# Editing a nanobody against a Halococcus ArsR family regulator

The target is an ArsR family transcriptional regulator from Halococcus.

Target sequence: MTAFSESVEQQRFDRLMSLSPSAKLVFVVLQNDHPLTTQEIHEETLLPPRTARYALNKLTDADIINKRVNPHEPRSQLYTPQPVAER

Starting nanobody, numbered sequentially: QVQLQESGGGLVQAGGSLRLSCAASGSISSIEVMGWYRQAPGKLRELVAAILSDGGTYYADSVKGRFTISRDNAKNTVYLQMNSLKAEDTAVYYCNALAPLGPRLGDYWGQGTQVTVSS

Structure prediction before any mutation:
């Protein structure tokens, strides 16, 4: 059902727009290059590690990105984006 | 809805300085992030400096202390002041902006300006 799918993606977009500019930067980097670790996000966004981690937490809590355990380094996290509205 | 026009590139000797400009037009009040990327031949494009709408500025380690990003809101222009230039800074520099485009977050690019640092 495209109408329901668009609604979920529109809701994600609306939540993304309410977040900080740093969270938006992290999201766009992930759209273009995923999966990434927290360290790779820090490097690609230039955000300090604490700022990048905070942004990742906000994005995860808002259900805009997915977090999963890195199978090769279980204490490390991998992040991937979820679809947002693109019309 | 955001157009970016770069200027200020050129040839400079090592140790010299250049100032790049990026004039933004269109829906500029919605810009969340502006930044400068660079791409040297055979290399991946990399972000070297960013300025966020909340005023935060961030730099790649390779340019910290030498490059300064700033914004003149009256002119809707972002600058990259590049001091103590090195041969390794030779690249095409691209202005980038993140801004909403309707129901999406748009990723806007300038045409690029060549910076060449001779040693």
């Amino acid at each position: 059902m495209t109408a329901f799918s668009e609604s979920v993606e529109q809701q994600r977009f609306d939540r993304l727009m309410s977040l900080s500019p740093s969270a938006k930067l992290v999201f766009v980097v992930l759209q273009n290059d995923h999966p990434l670790t927290t360290q790779e996000i820090h490097e690609e966004t230039l955000l300090p590690p604490r700022t990048a981690r905070y942004a990742l937490n906000k994005l995860t809590d808002a259900d805009i990105i997915n977090k999963r355990v890195n199978p090769h380094e279980p204490r490390s996290q991998l992040y991937t984006p979820q679809p947002v509205a693109e019309r | 809805q955001v157009q970016l026009q770069e200027s200020g590139g050129g040839l400079v000797q090592a140790g010299g300085s250049l100032r790049l400009s990026c004039a933004a037009s269109g829906s500029i009040s919605s810009i969340e992030v502006m930044g400068w990327y660079r791409q040297a031949p055979g290399k991946l494009r990399e972000l070297v400096a960013a300025i966020l709408s909340d005023g935060g500025t961030y730099y790649a380690d390779s340019v910290k202390g030498r490059f300064t990003i700033s914004r003149d809101n009256a002119k809707n222009t972002v600058y990259l002041q590049m001091n103590s230039l090195k041969a390794e800074d030779t690249a095409v520099y691209y202005c980038n902006a993140l801004a909403p485009l309707g129901p999406r977050l748009g990723d806007y690019w300038g045409q690029g300006t060549q910076v060449t640092v001779s040693s």

The structures and binding effects described here are all computed predictions, and none has been measured.

## Y58W

The starting design is our first reference. Its Y58, in CDR2, lies against the target's L46, L47 and P48. The Y58W change is predicted to hurt binding. The mutant has no reliable placement on the target, so I can only suggest that the indole is too bulky for this hydrophobic loop.

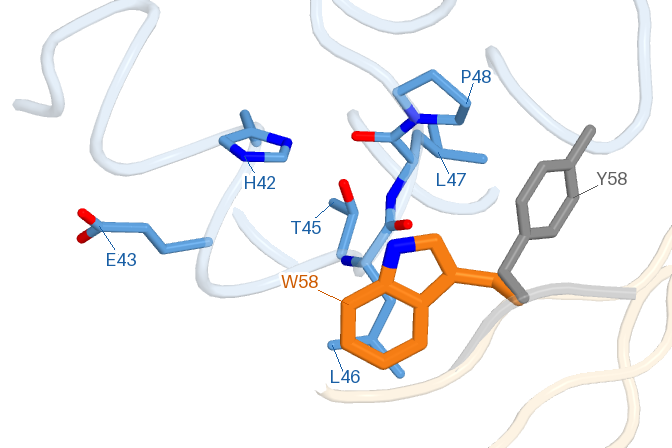
Y58W overlaid on the reference pose, with the old side chain gray, the new one orange and target residues, including L46, L47 and P48, blue. Here and below, any dashes link polar atoms that lie close in one sampled model; the text follows the consensus of the predictions, so the two can differ.

## D54N

Also in CDR2, the binder's D54 only grazes the target's P21. With D54N, the modelled complex seems more loosely bound. Its geometry is uncertain, and so faint a contact does not explain why removing the charge should matter.

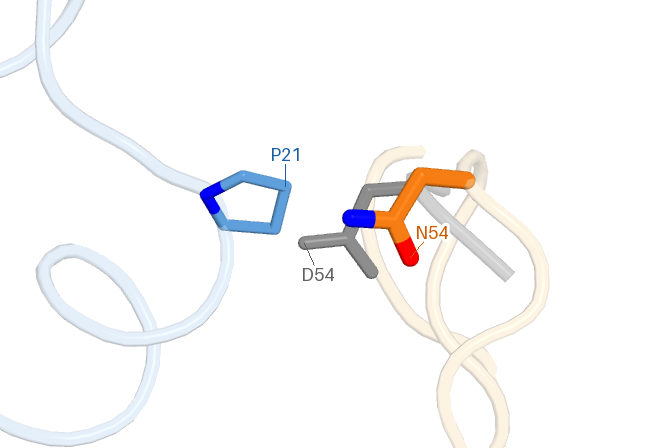
D54N overlaid on the reference pose, beside the target's P21.

## E32Q

In CDR1, E32 rests against the target's K24 and forms a salt bridge with it. Relative to the reference, E32Q weakens the predicted association. No dependable pose emerges, but glutamine keeps the shape of glutamate without its charge, which points to the ion pair as the useful feature.

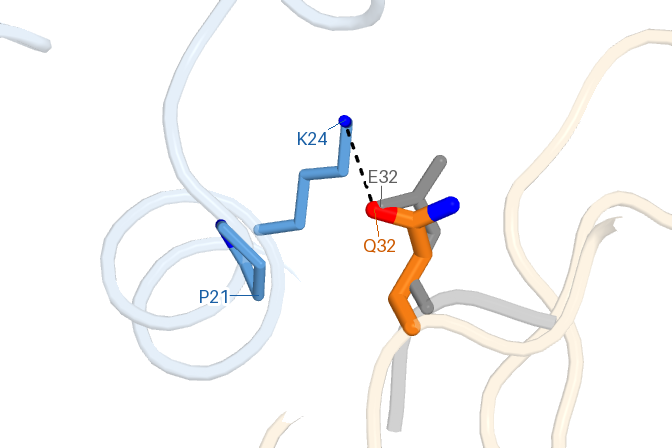
E32Q with the target's P21 and K24.

## P103Q

The binder's P103, in CDR3, touches R87 at the target's C-terminal end. My reading of the prediction is that P103Q strengthens binding. Q103 hydrogen-bonds to the target's Q10 and leans on A85. Replacing proline both frees the backbone and adds a polar side chain, and either could help the loop settle. This mutant becomes the reference.

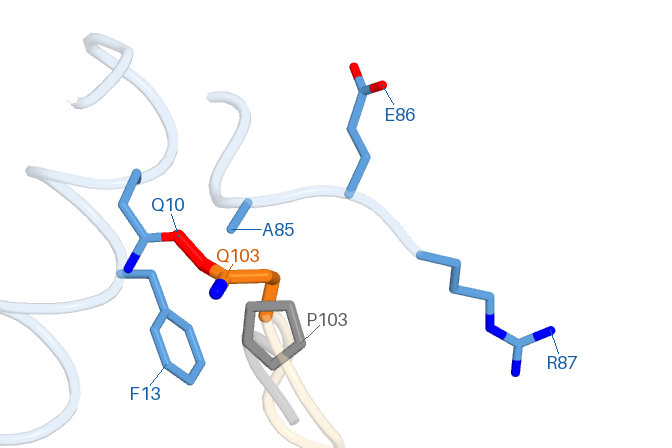
P103Q with the target's Q10, F13 and A85 to R87.

## D107R

Further along CDR3, D107 makes a hydrogen bond to the target's N32. With D107R on the binder, predicted binding falls far below the reference. The mutant cannot be placed with confidence. A long, positive side chain is probably a poor substitute for a short hydrogen-bond acceptor so close to the target helix.

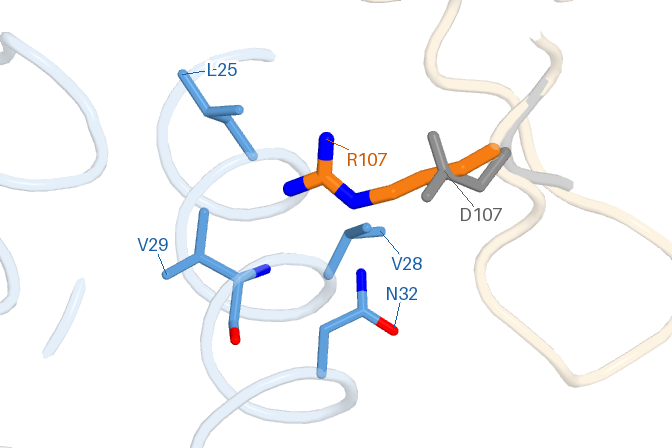
D107R overlaid on the reference pose, near the target's V28, V29 and N32.

## Y58K

The reference still has Y58 against the target's L46, L47 and P48. The modelled interface after Y58K is plausibly much less stable. There is no trustworthy pose to inspect, though putting a charge on this nonpolar patch would likely cost hydration with little in return.

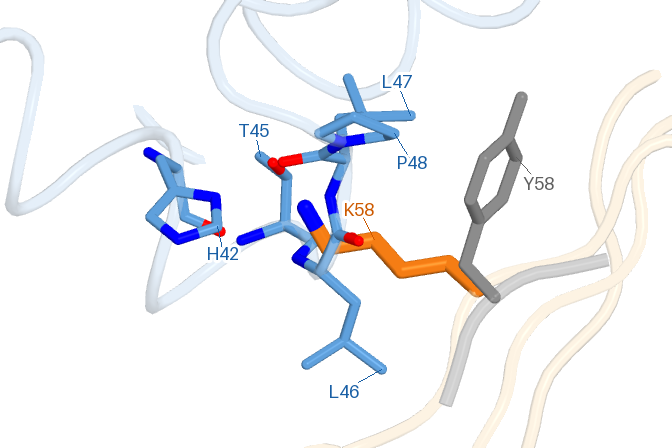
Y58K overlaid on the reference pose, by the target's L46, L47 and P48.

## Y58V

Here valine replaces the same tyrosine over the target's L46 to P48. The Y58V change is predicted to hurt binding badly, and it leaves the binder's position unresolved. Hydrophobicity alone seems insufficient: valine is short and branches next to the backbone, so it may not reach the target's leucines.

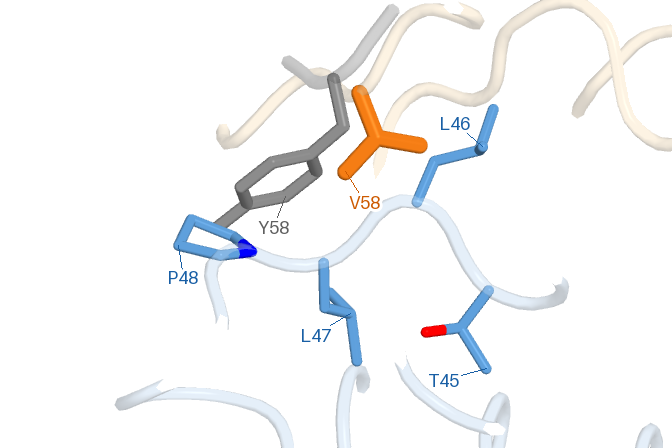
Y58V with the target's T45 to P48.

## L105Y

The CDR3 residue L105 nestles among the target's M17, K24 and V28. With L105Y, the computed complex seems far more loosely bound. No convincing arrangement is found. I suspect that a rigid ring tipped with a hydroxyl cannot fit where the smaller, nonpolar leucine does.

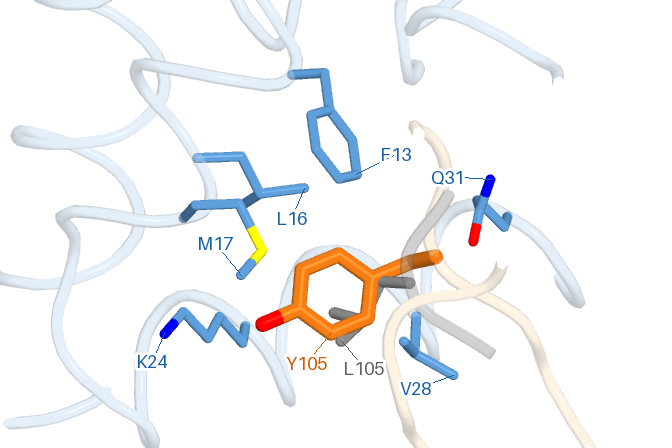
L105Y with target residues including F13, M17, K24 and V28.

## S53T

The binder's S53, in CDR2, just brushes the target's P21. Relative to the reference, S53T weakens the modelled association. T53 makes the same marginal contact, so the interface offers no explanation, although the extra methyl group might disturb the loop itself.

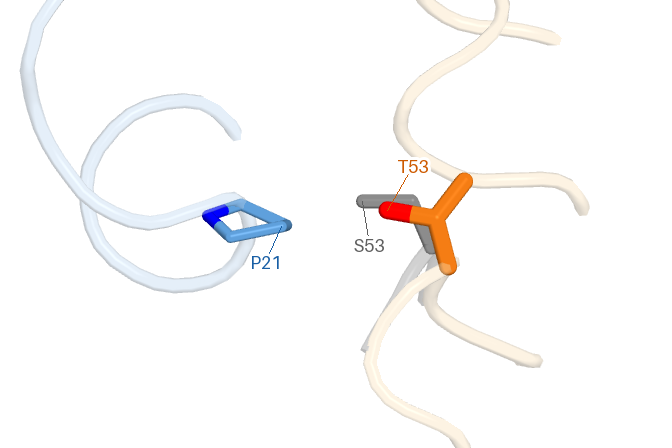
S53T beside the target's P21.

## Y58L

This edit puts leucine in place of Y58, which covers the target's L46, L47 and P48. From the model, my guess is that Y58L strengthens binding. L58 keeps L46 and L47 but lets go of P48. Elsewhere, the binder's A60 gains contact with L46, while its L52 loses the target's S22.

Leucine reaches further than valine, is smaller than the aromatics and lacks lysine's charge, so it may let the binder seat more closely on this loop. Y58L joins P103Q in the reference.

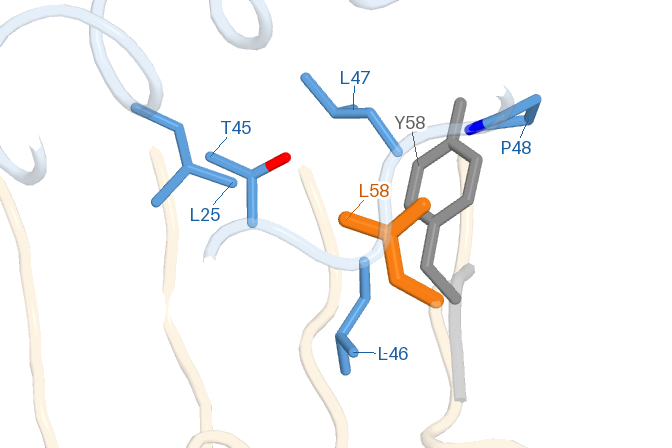
Y58L with the target's L25 and T45 to P48.

## R104N

In CDR3, R104 lies along the target's E86. With R104N on the binder, computed binding is sharply down against the reference. The pose is too uncertain to read. Asparagine may be too short to lie along the target's tail. Lost charge could also contribute, though the reference shows no salt bridge here.

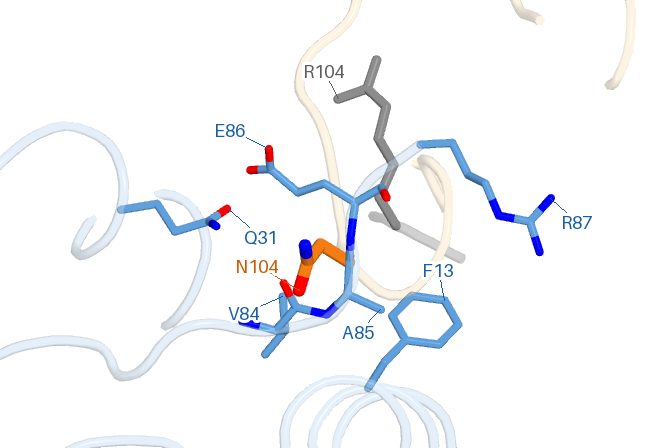
R104N overlaid on the reference pose, near the target's V84 to R87.

## D107N

In the current reference, D107 touches the target's V28 and hydrogen-bonds to N32. The predicted interface after D107N is plausibly more stable. N107 gives up V28 but bonds to both Q31 and N32, and the binder's R104 gains contact with the target's R87.

Unlike arginine, asparagine preserves the size of aspartate. Its neutral amide can both donate and accept hydrogen bonds, which probably suits the two target amides. D107N is carried forward.

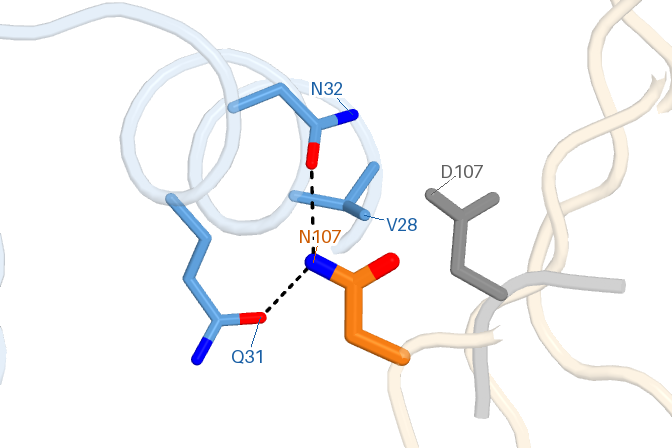
D107N with the target's V28, Q31 and N32.

## L52V

The binder's L52, in CDR2, now sits against the target's P21 and L25. The L52V change is predicted to hurt binding severely. No credible pose remains, but shortening the side chain would be expected to leave a gap over these nonpolar residues, much as I suspect for valine at position 58.

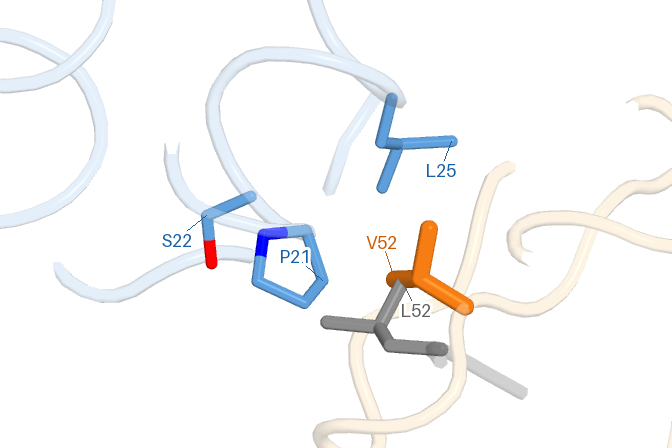
L52V with the target's P21, S22 and L25.

## P100A

In CDR3, P100 contacts the target's F13 and M17. With P100A, the modelled complex seems more tightly bound. A100 retains only F13, and the binder's Q103 loses a hydrogen bond to the target's Q10. These losses do not account for the gain; perhaps the loop adopts a less strained shape without the proline ring. The reference takes on P100A.

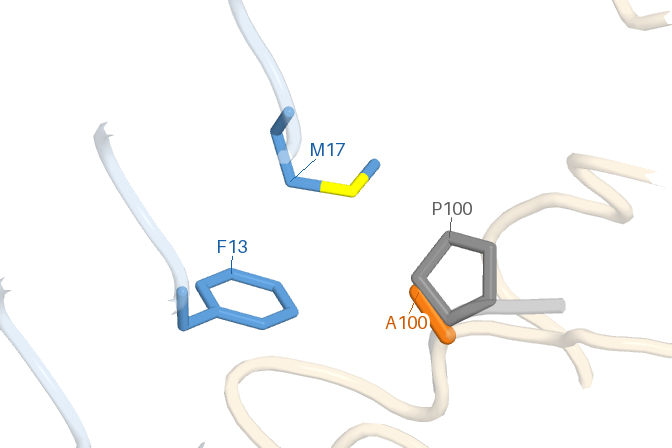
P100A with the target's F13 and M17.

## R104Q

By this point the binder's R104 rests on the target's R87. Relative to the reference, R104Q leaves the predicted association essentially unaltered. Q104 keeps that contact, and the binder's L105 picks up the target's F27.

The positive charge therefore looks dispensable here. Glutamine's extra length may be what asparagine lacked, although the two were tried on different references. With no clear gain, R104 stays.

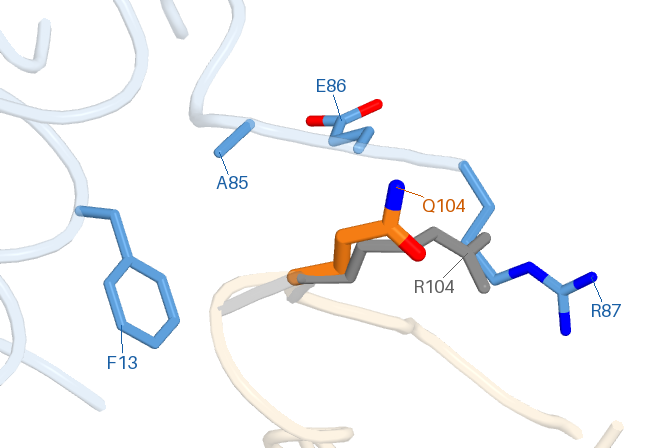
R104Q with the target's F13 and A85 to R87.

## L105Q

The binder's L105 has different neighbors in this reference: it touches the target's F13 and V84 and forms a backbone-to-backbone hydrogen bond with A85. I read the prediction as saying that L105Q greatly weakens binding.

Q105 keeps F13 and makes backbone-mediated hydrogen bonds to Q10 and R87, but loses V84 and A85. The binder's V33 also parts from the target's V28, and its Y37 no longer bonds to N32. Together with L105Y, this suggests that the site prefers a modest nonpolar side chain, whose loss can unsettle other parts of the interface.

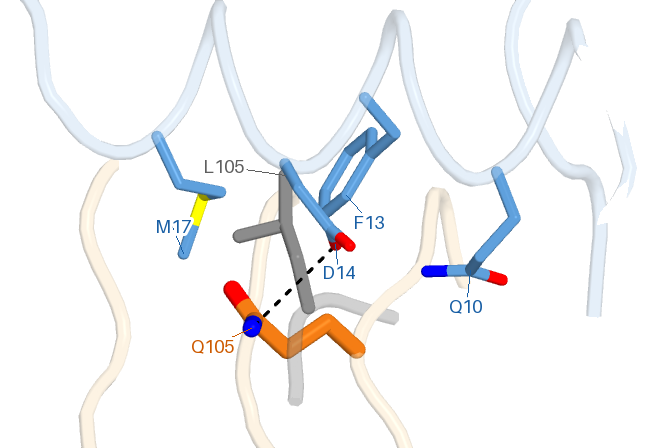
L105Q, with the old binder overlaid on the new pose, near the target's Q10, F13, D14 and M17.

## The design with Y58L/P100A/P103Q/D107N

The best design carries Y58L/P100A/P103Q/D107N. It is predicted to bind far better than the starting nanobody, and its interface is modelled with confidence.

Final sequence: QVQLQESGGGLVQAGGSLRLSCAASGSISSIEVMGWYRQAPGKLRELVAAILSDGGTLYADSVKGRFTISRDNAKNTVYLQMNSLKAEDTAVYYCNALAALGQRLGNYWGQGTQVTVSS

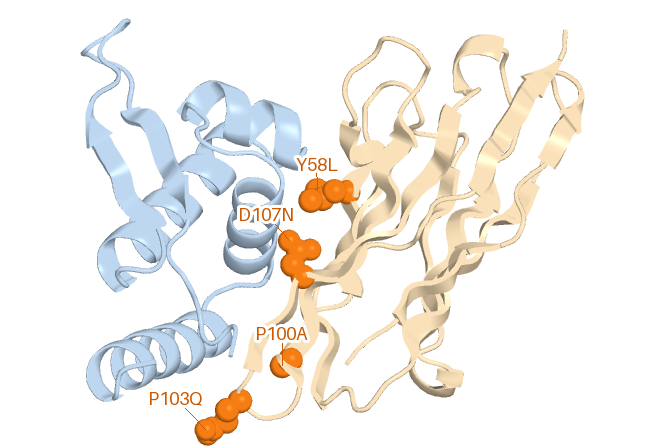
The final complex, with the target pale blue, the binder pale orange and side chains that differ from the start as orange spheres.

## What this target wants from a binder

The predictions favor nonpolar side chains of well-matched size, with leucine the best tried at three binder positions. L52 covers the target's P21 and L25, L58 meets L47, and L105 lies against F13 and V84 while its backbone pairs with A85. Around them, the binder's V33 and L98 touch V28, and its framework residues L47 and A60 touch L46. These supporting positions were never varied.

Among polar contacts, the models favor an acid at binder position 32 facing the target's K24, and a short neutral amide at 107 facing Q31 and N32. The binder's Y37 and N96 also hydrogen-bond to N32. In CDR3, alanine at 100 and glutamine at 103 are preferred to proline. The final model links Q103 to the target's Q10 through a backbone hydrogen bond, so the value of its side chain is uncertain. Position 104 appears to need length more than charge.

The predictions argue against valine at binder positions 52 and 58, tryptophan or lysine at 58, tyrosine or glutamine at 105, asparagine at 104, arginine at 107 and neutral glutamine at 32. They also favor leaving S53 and D54 alone, since even conservative edits there lower computed binding despite the light contact with the target.